Changing a nanobody interface with ferredoxin:thioredoxin reductase

The target was a ferredoxin:thioredoxin reductase from Spirochaetaceae, possibly a single domain of it, and the binder was a nanobody. All structures and outcomes here were computed by a model, and none was measured at the bench.

Target sequence: MKQRTVEETQHFIDKAARHYGWVPVGDAQFRQRIAQGLTDNVNRYGYYLCPCRDGEGLRQEDRDIICPCTYAAPDIADYGQCFCGLFLSPEKSREGGDVSQIPERRPLER

Starting nanobody: EVQLVESGGGLVQAGGSLRLSCVASGITISDYTMAWYRQPPGNERDWVATINSYQPMYADSVKGRFTVSRDNAKNTLYLQMNSLEPEDTATYYCWDHDNFIWGQGTLVTVSS

The predicted pose of the binder on its target:
């Protein structure tokens, strides 16, 4: 499998944000840390598994937490940010873009 | 080729109900996370509802009034909209989260 670079992942982050009308987090060091986690996961698992969650390592079981995860839209609506803090609402970005820990929306039992 | 086609929009009085449909082709809708977004005239596209394998999720502004569901036999996503308000006036879009595909939209106008 061809290795992905963190630069390719940064491009993916920008492209995904444009599709949804979100803004990537402005803190460059924080964004780089999340991008590196995504890069490690795509090189290990073959998909951009959320770096802030434990996945099964099987695409069909992890589908809901492949970045951007299926919980990002409701979390951004409720808190202005997704769970990892990578994507912000435009309003939260304009207010300074500080990210925090938010509750886990993913069900524990399925 | 993946296509999503919305229908069911129209003019309705406040307090009324509509059901929107989104017929999918090129995918099996039950395998994917699907969503509804809406774009009020002159404004940004807003998230309305998402359905994944585990649960439906709703924006606070529509919770209790709107219900997202799907009929796997018809490969169709639905949005049941009750107790409609003029603020619900928008073009409603079906969204395939996993394939990044938008439908073309269906217009809902709620008159006072």
């Amino acid at each position: 499998m061809k290795q992905r670079t963190v630069e390719e992942t940064q491009h993916f982050i920008d492209k995904a944000a444009r599709h949804y009308g979100w803004v990537p987090v402005g803190d460059a060091q924080f964004r780089q840390r999340i991008a590196q986690g995504l890069t490690d996961n795509v090189n290990r698992y073959g998909y951009y598994l959320c770096p802030c969650r434990d996945g099964e390592g099987l695409r069909q079981e992890d589908r809901d937490i492949i970045c951007p995860c299926t919980y990002a839209a409701p979390d951004i609506a409720d808190y202005g940010q997704c769970f990892c803090g990578l994507f912000l609402s435009p309003e939260k970005s304009r207010e300074g873009g500080d990210v925090s820990q938010i509750p886990e929306r993913r069900p524990l039992e399925r | 080729e993946v296509q999503l086609v919305e229908s069911g929009g129209g003019l309705v009085q406040a307090g009324g109900s509509l059901r929107l449909s989104c017929v999918a082709s090129g995918i099996t809708i039950s395998d994917y996370t699907m969503a509804w977004y809406r774009q009020p005239p002159g404004n940004e596209r807003d998230w309305v509802a998402t359905i994944n394998s585990y649960q439906p999720m709703y924006a606070d502004s529509v919770k209790g009034r709107f219900t997202v569901s799907r009929d796997n036999a018809k490969n169709t996503l639905y949005l049941q909209m009750n107790s409609l308000e003029p603020e619900d006036t928008a073009t409603y879009y079906c969204w395939d989260h996993d394939n990044f595909i938008w439908g073309q939209g269906t217009l809902v106008t709620v008159s006072s």

Residues are numbered sequentially along each chain, without an antibody numbering scheme. In the starting design, the nanobody's CDR3 lay against target H19 and Y20, in a helix, and P68, in a loop. Binder F100 packed on these residues, W95 touched Y20, and H97 hydrogen-bonded to Y20 and the P68 backbone. Target T70 met T33 of CDR1, N52 of CDR2 and H97. Further along CDR2, Y54 packed on target D64, P107 and R110, Q55 bonded to the R105 backbone, and M57 covered Y71 and P74. In the framework, W47 rested on target A73, P74 and A77, while D60 sat near the like-charged target D78.

Each variant was made from the best design so far, called the parent, and compared with it. Changes always refer to nanobody residues.

Variant 1. With T50P in CDR2, predicted affinity fell sharply. The threonine had only grazed target T70, yet the model could not place the variant reliably. Proline restricts the backbone and lacks an amide hydrogen, so it may have disturbed the structure supporting the loop.

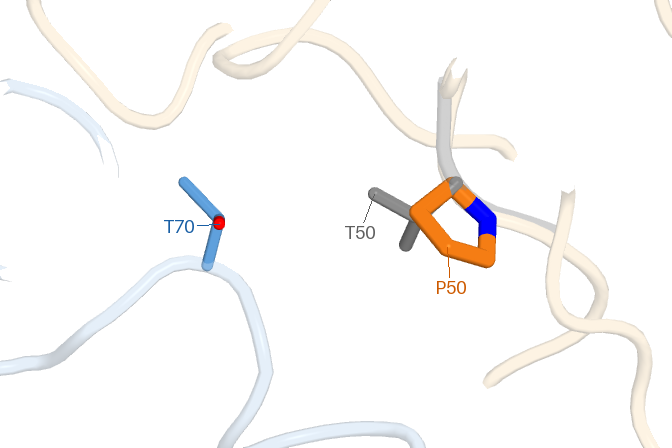
T50P laid onto the earlier design's pose near target T70, with the old side chain gray, the new one orange and target residues blue. Only one of the repeated predictions is pictured each time, with dashes for its possible hydrogen bonds; the text counts only contacts that most of the models share.

Variant 2. F100R, in CDR3, made the nanobody less likely to bind, by the model. Arginine reached target F12 and bonded to the C67 backbone, but gave up the phenylalanine's packing on H19, Y20 and P68. A flexible, charged chain was probably a poor substitute for a flat ring against these ring-shaped side chains.

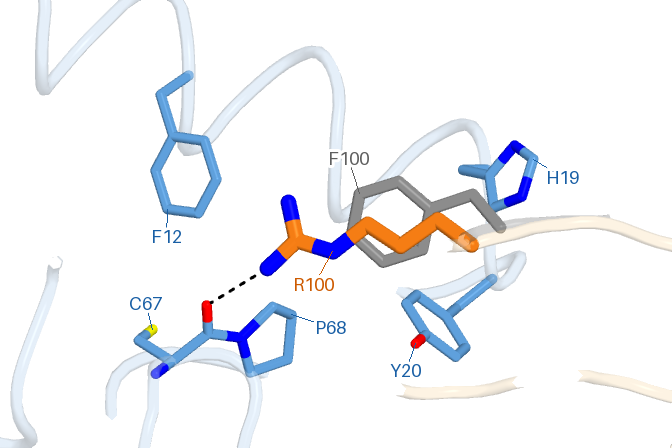
F100R with target F12, H19, Y20, C67 and P68.

Variant 3. The CDR2 change Y54H caused a large fall in predicted affinity. Tyrosine had packed on target D64, P107 and R110, whereas the histidine variant had no dependable pose. The smaller, more polar ring may have been unable to cover the same surface.

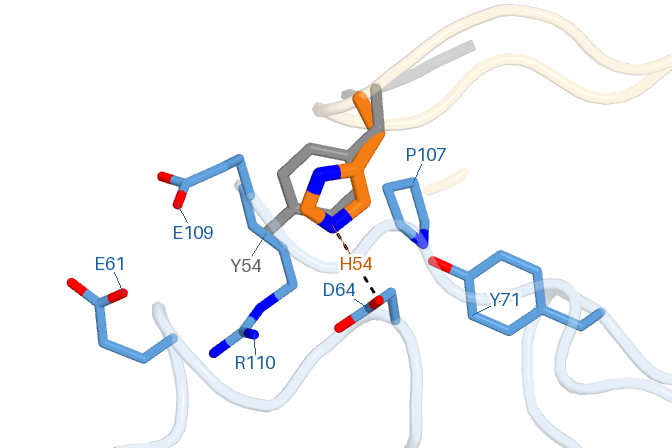
Y54H with target D64, P107, R110 and their neighbors.

Variant 4. N52L in CDR2 and H97N in CDR3 together left the design far less likely to bind, by the model. In the parent, N52 bonded to target T70, and H97 bonded to Y20 and the P68 backbone while packing on P68 and T70. No convincing complex emerged, and this variant alone could not show which change was responsible.

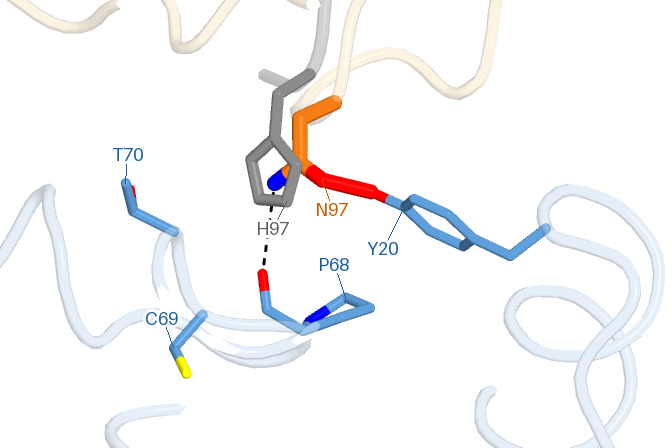
H97N with target Y20, P68, C69 and T70.

Variant 5. Predicted affinity dropped steeply when T50V was combined with Y54E, both in CDR2. Valine removed a hydroxyl near target T70, and glutamate replaced the ring lying on D64, P107 and R110. The model found no trustworthy pose. An acid beside target D64 might have been repelled, but neither change was tested alone.

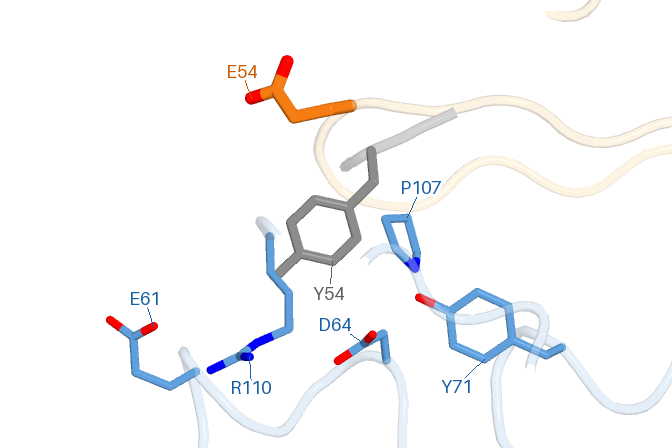
Y54E with target E61, D64, Y71, P107 and R110.

Variant 6. Y32D, in CDR1, left predicted affinity about the same. Tyrosine had scarcely touched target R63; aspartate formed a salt bridge with it, as did binder D98. The cost of stripping water from the charges may have offset their attraction. The starting design remained the parent.

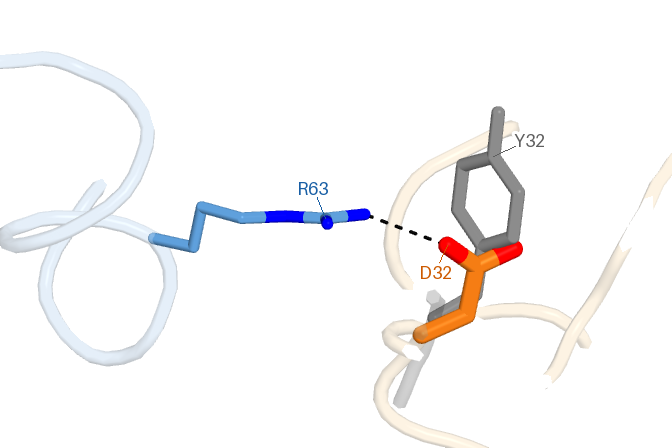
Y32D beside target R63.

Variant 7. After D98W in CDR3, predicted affinity fell. Aspartate had made only marginal contact with target R63, while tryptophan packed on R63 and I66. The added packing does not explain the decline, although removing a negative charge near the arginine could have contributed.

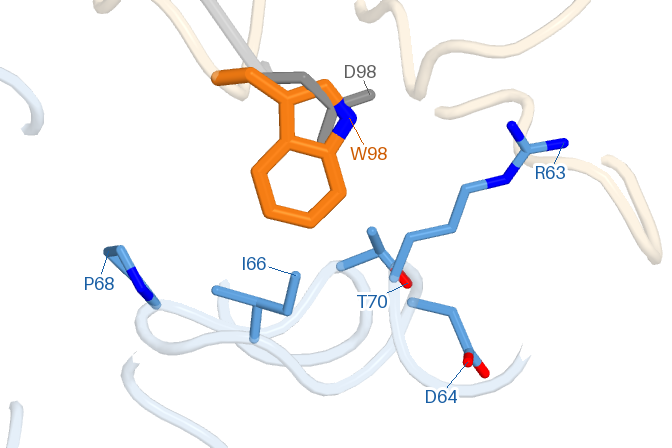
D98W with target R63, I66 and nearby loop residues.

Variant 8. Pairing T33I in CDR1 with F100L in CDR3 made binding much less likely, by the model. Threonine had packed on target T70, and phenylalanine on H19, Y20 and P68. The variant could not be placed with confidence. Either the extra bulk beside T70 or the loss of the aromatic ring could have been the cause.

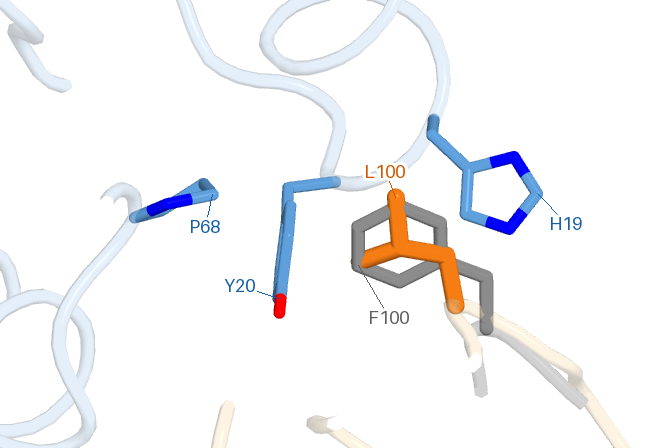
F100L with target H19, Y20 and P68.

Variant 9. With F100W in CDR3, predicted affinity rose. Tryptophan kept the packing on target H19, Y20 and P68 and extended it along the helix to F12, K15 and A16. Its double ring apparently filled a surface that phenylalanine had only partly covered. This variant became the parent.

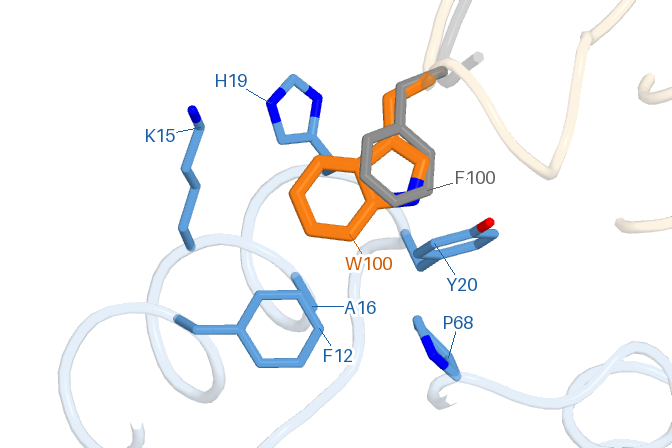
F100W with target F12, K15, A16, H19, Y20 and P68.

Variant 10. H97N, now made alone, lowered predicted affinity greatly. Histidine had bonded to target Y20 and the P68 backbone and packed on Y20 and T70; with asparagine, no reliable pose remained. Asparagine can also form hydrogen bonds, so the ring's particular reach and shape probably mattered. This change may have sufficed to explain variant 4.

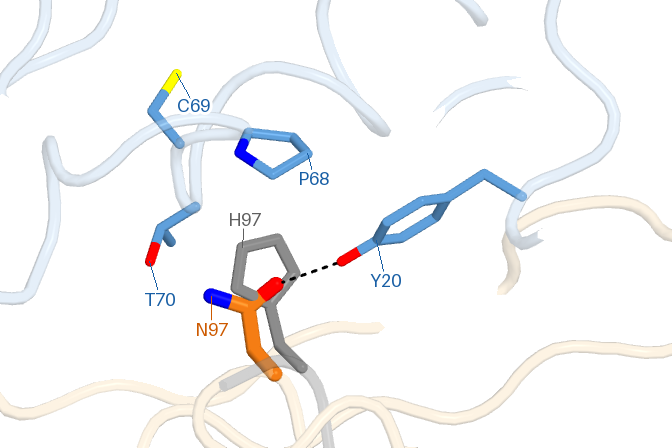
H97N among target Y20, P68, C69 and T70.

Variant 11. The model rated the CDR2 change Q55E less likely to bind. Glutamine had brushed target Y71, R105 and P107, but glutamate held no lasting contact, despite the nearby arginine. Binder E44 gained a salt bridge to target R94 and W100 a bond to Y20, while T33 and N52 lost contacts with T70. This suggested an unfavorable shift in the nanobody's seating.

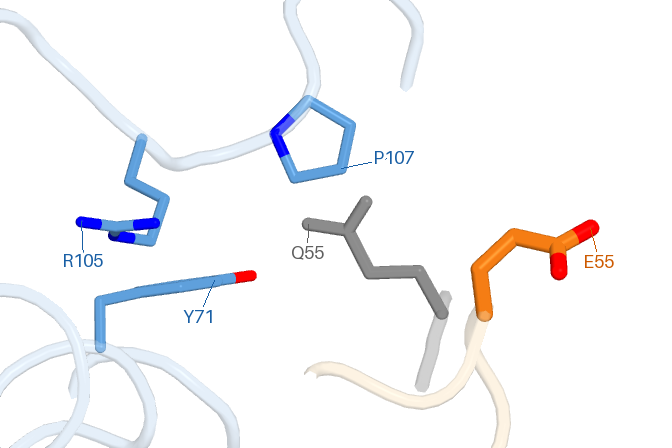
Q55E near target Y71, R105 and P107.

Variant 12. When D31E in CDR1 accompanied Q55E, predicted affinity fell. Position 31 kept its hydrogen bond to target R63, which used the binder's backbone and so needed no particular side chain. E55 again made no steady contact, and N52 lost its bond to target T70, though Y54 gained one to R110. Q55E alone could account for the result.

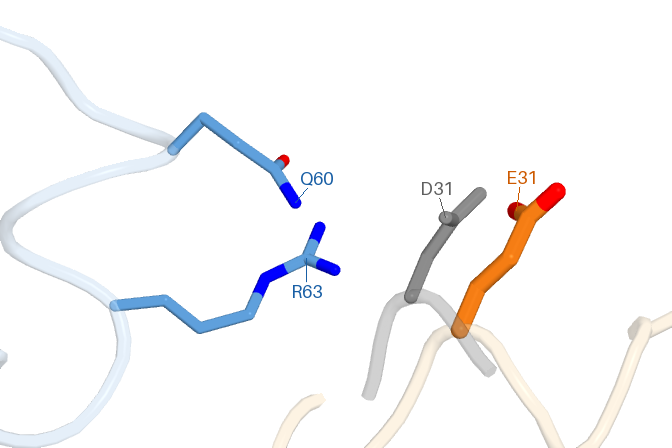
D31E with target Q60 and R63.

Variant 13. N52S in CDR2 with H97Y in CDR3 brought a steep fall in predicted affinity. Serine shortened a side chain that had bonded to target T70 and Y71, and tyrosine enlarged the ring between Y20 and P68. The pose became uncertain. The result fitted a specific need for histidine at 97, but the two effects could not be separated.

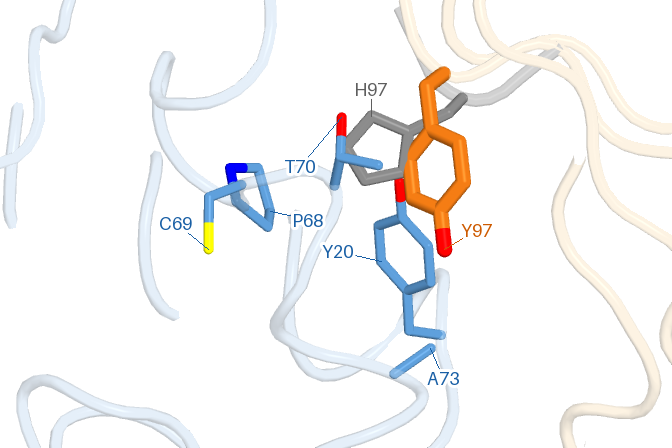
H97Y with target Y20, P68, C69, T70 and A73.

Variant 14. Y54M, in CDR2, was less likely to bind, by the model. Methionine only skimmed target Y71 and P107, abandoning the tyrosine's packing on D64 and R110. Binder N52 and H97 lost contacts with target T70, despite gains by M57 there and by E44 at P90 and R94. As with histidine, a smaller side chain seemed unable to support this arrangement.

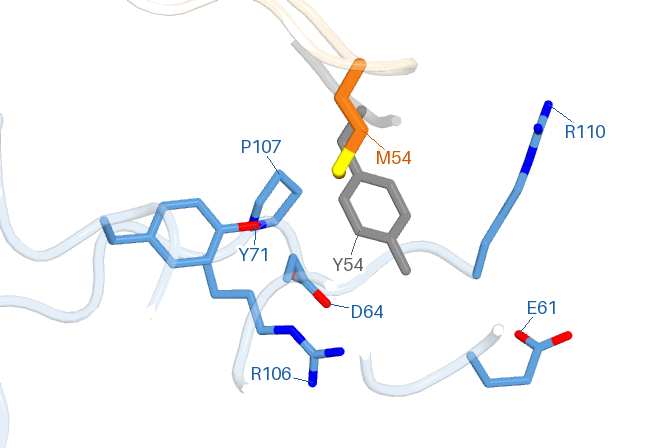
Y54M with target D64, Y71, P107, R110 and their neighbors.

Variant 15. Predicted affinity fell with W100S in CDR3. Serine barely reached target H19, leaving the rest of the tryptophan's patch uncovered, and binder H97 lost its packing and backbone bond with target Y20. A new salt bridge from binder D98 to target R63 evidently did not compensate.

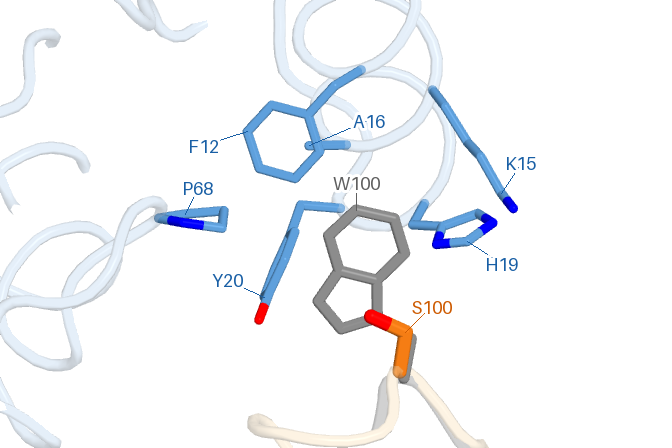
W100S with target F12, K15, A16, H19, Y20 and P68.

Variant 16. W100T likewise lowered predicted affinity. Threonine bonded to and packed on target H19, while binder W95 gained contact with H19 and M57 with R105. The packing on target F12, K15, A16, Y20 and P68 was gone, however, suggesting that broad coverage mattered more here than local hydrogen bonds.

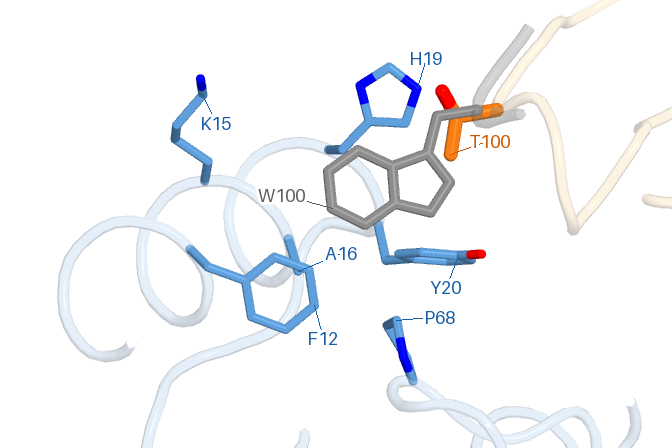
W100T with target F12, K15, A16, H19, Y20 and P68.

Variant 17. W95I, in CDR3, made the nanobody more likely to bind, by the model. Isoleucine hardly touched target Y20, on which tryptophan had packed, and binder H97 also lost its packing there. However, H97 gained a bond to the target C69 backbone, and both the W100 backbone and framework W102 bonded to target H19. Removing bulk may have let these neighbors settle closer. The new parent carried F100W and W95I.

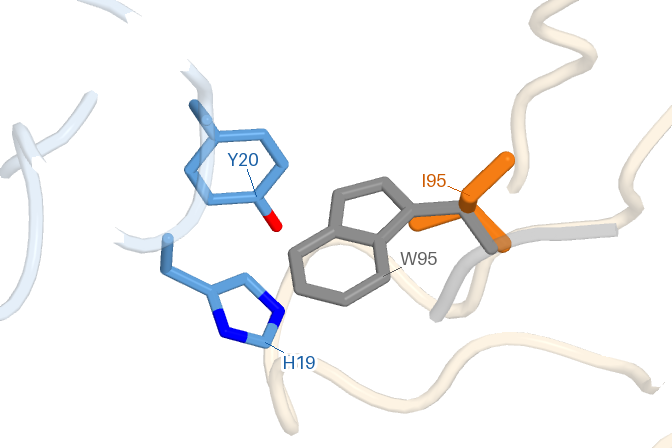
W95I beside target H19 and Y20.

Variant 18. Q55E was made on this parent, and predicted affinity fell. Glutamine had bonded to the backbone of target R105, which glutamate, lacking a side-chain hydrogen donor, did not do. Binder T33 lost its packing on target T70, and N52 its bonds to T70 and Y71. The effect again appeared to spread beyond the changed residue.

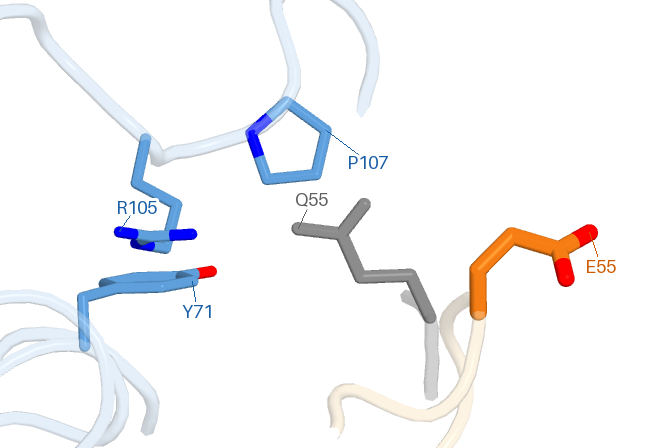
Q55E with target Y71, R105 and P107.

Variant 19. With Y32N in CDR1 and N52F in CDR2, predicted affinity rose. Asparagine bonded to target R63, which tyrosine had only grazed. Phenylalanine traded hydrogen bonds to target T70 and Y71 for packing on D64 and T70. Binder T33 gained a bond to T70, Q55 packed on P107 and H97 on C69, while Y54 lost its packing on D64, P107 and R110. F52 may have taken over part of the tyrosine's role, but neither change could be credited alone. Both were kept.

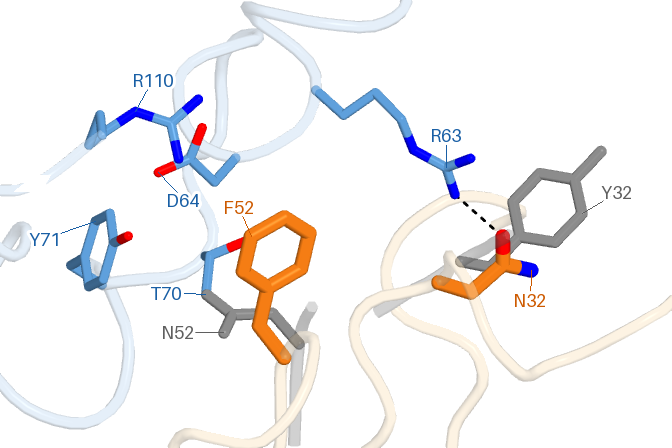
N52F and Y32N with target R63, D64, T70, Y71 and R110.

Variant 19 was the best design overall, carrying Y32N, N52F, W95I and F100W. Its modelled interface was confident, and its predicted affinity was far above that of the starting design.

Final nanobody: EVQLVESGGGLVQAGGSLRLSCVASGITISDNTMAWYRQPPGNERDWVATIFSYQPMYADSVKGRFTVSRDNAKNTLYLQMNSLEPEDTATYYCIDHDNWIWGQGTLVTVSS

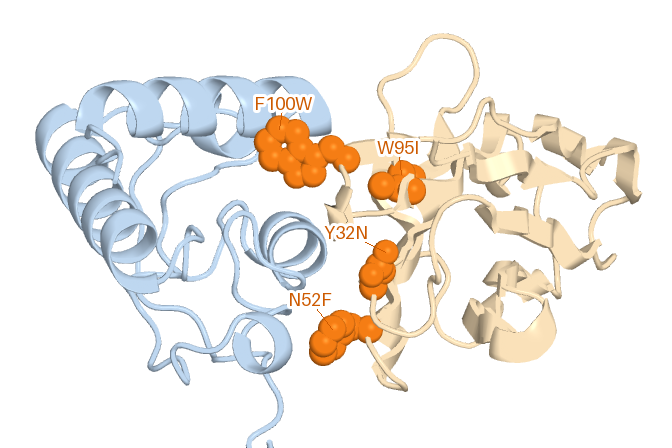
The final complex, with the target pale blue, the binder pale orange and side chains that differ from the start as orange spheres.

For this target, the predictions favored a large aromatic side chain at binder position 100, spanning the helix from F12 to Y20 and reaching P68. They favored histidine at 97, linking target Y20 to the P68 and C69 backbone, and the smaller isoleucine at 95, with W102 bonding to target H19. Around target R63, D64 and T70, they favored polar N32 together with aromatic F52, supported by T33, the D31 backbone and the D98 salt bridge. Binder W47 and M57 covered the target helix around P74, although neither was varied.

The predictions argued against small or charged side chains at 100, asparagine at 97, proline at 50, tryptophan at 98 and glutamate in place of the neutral Q55. They also disfavored replacing Y54 while position 52 was asparagine; whether that held beside F52 was untested.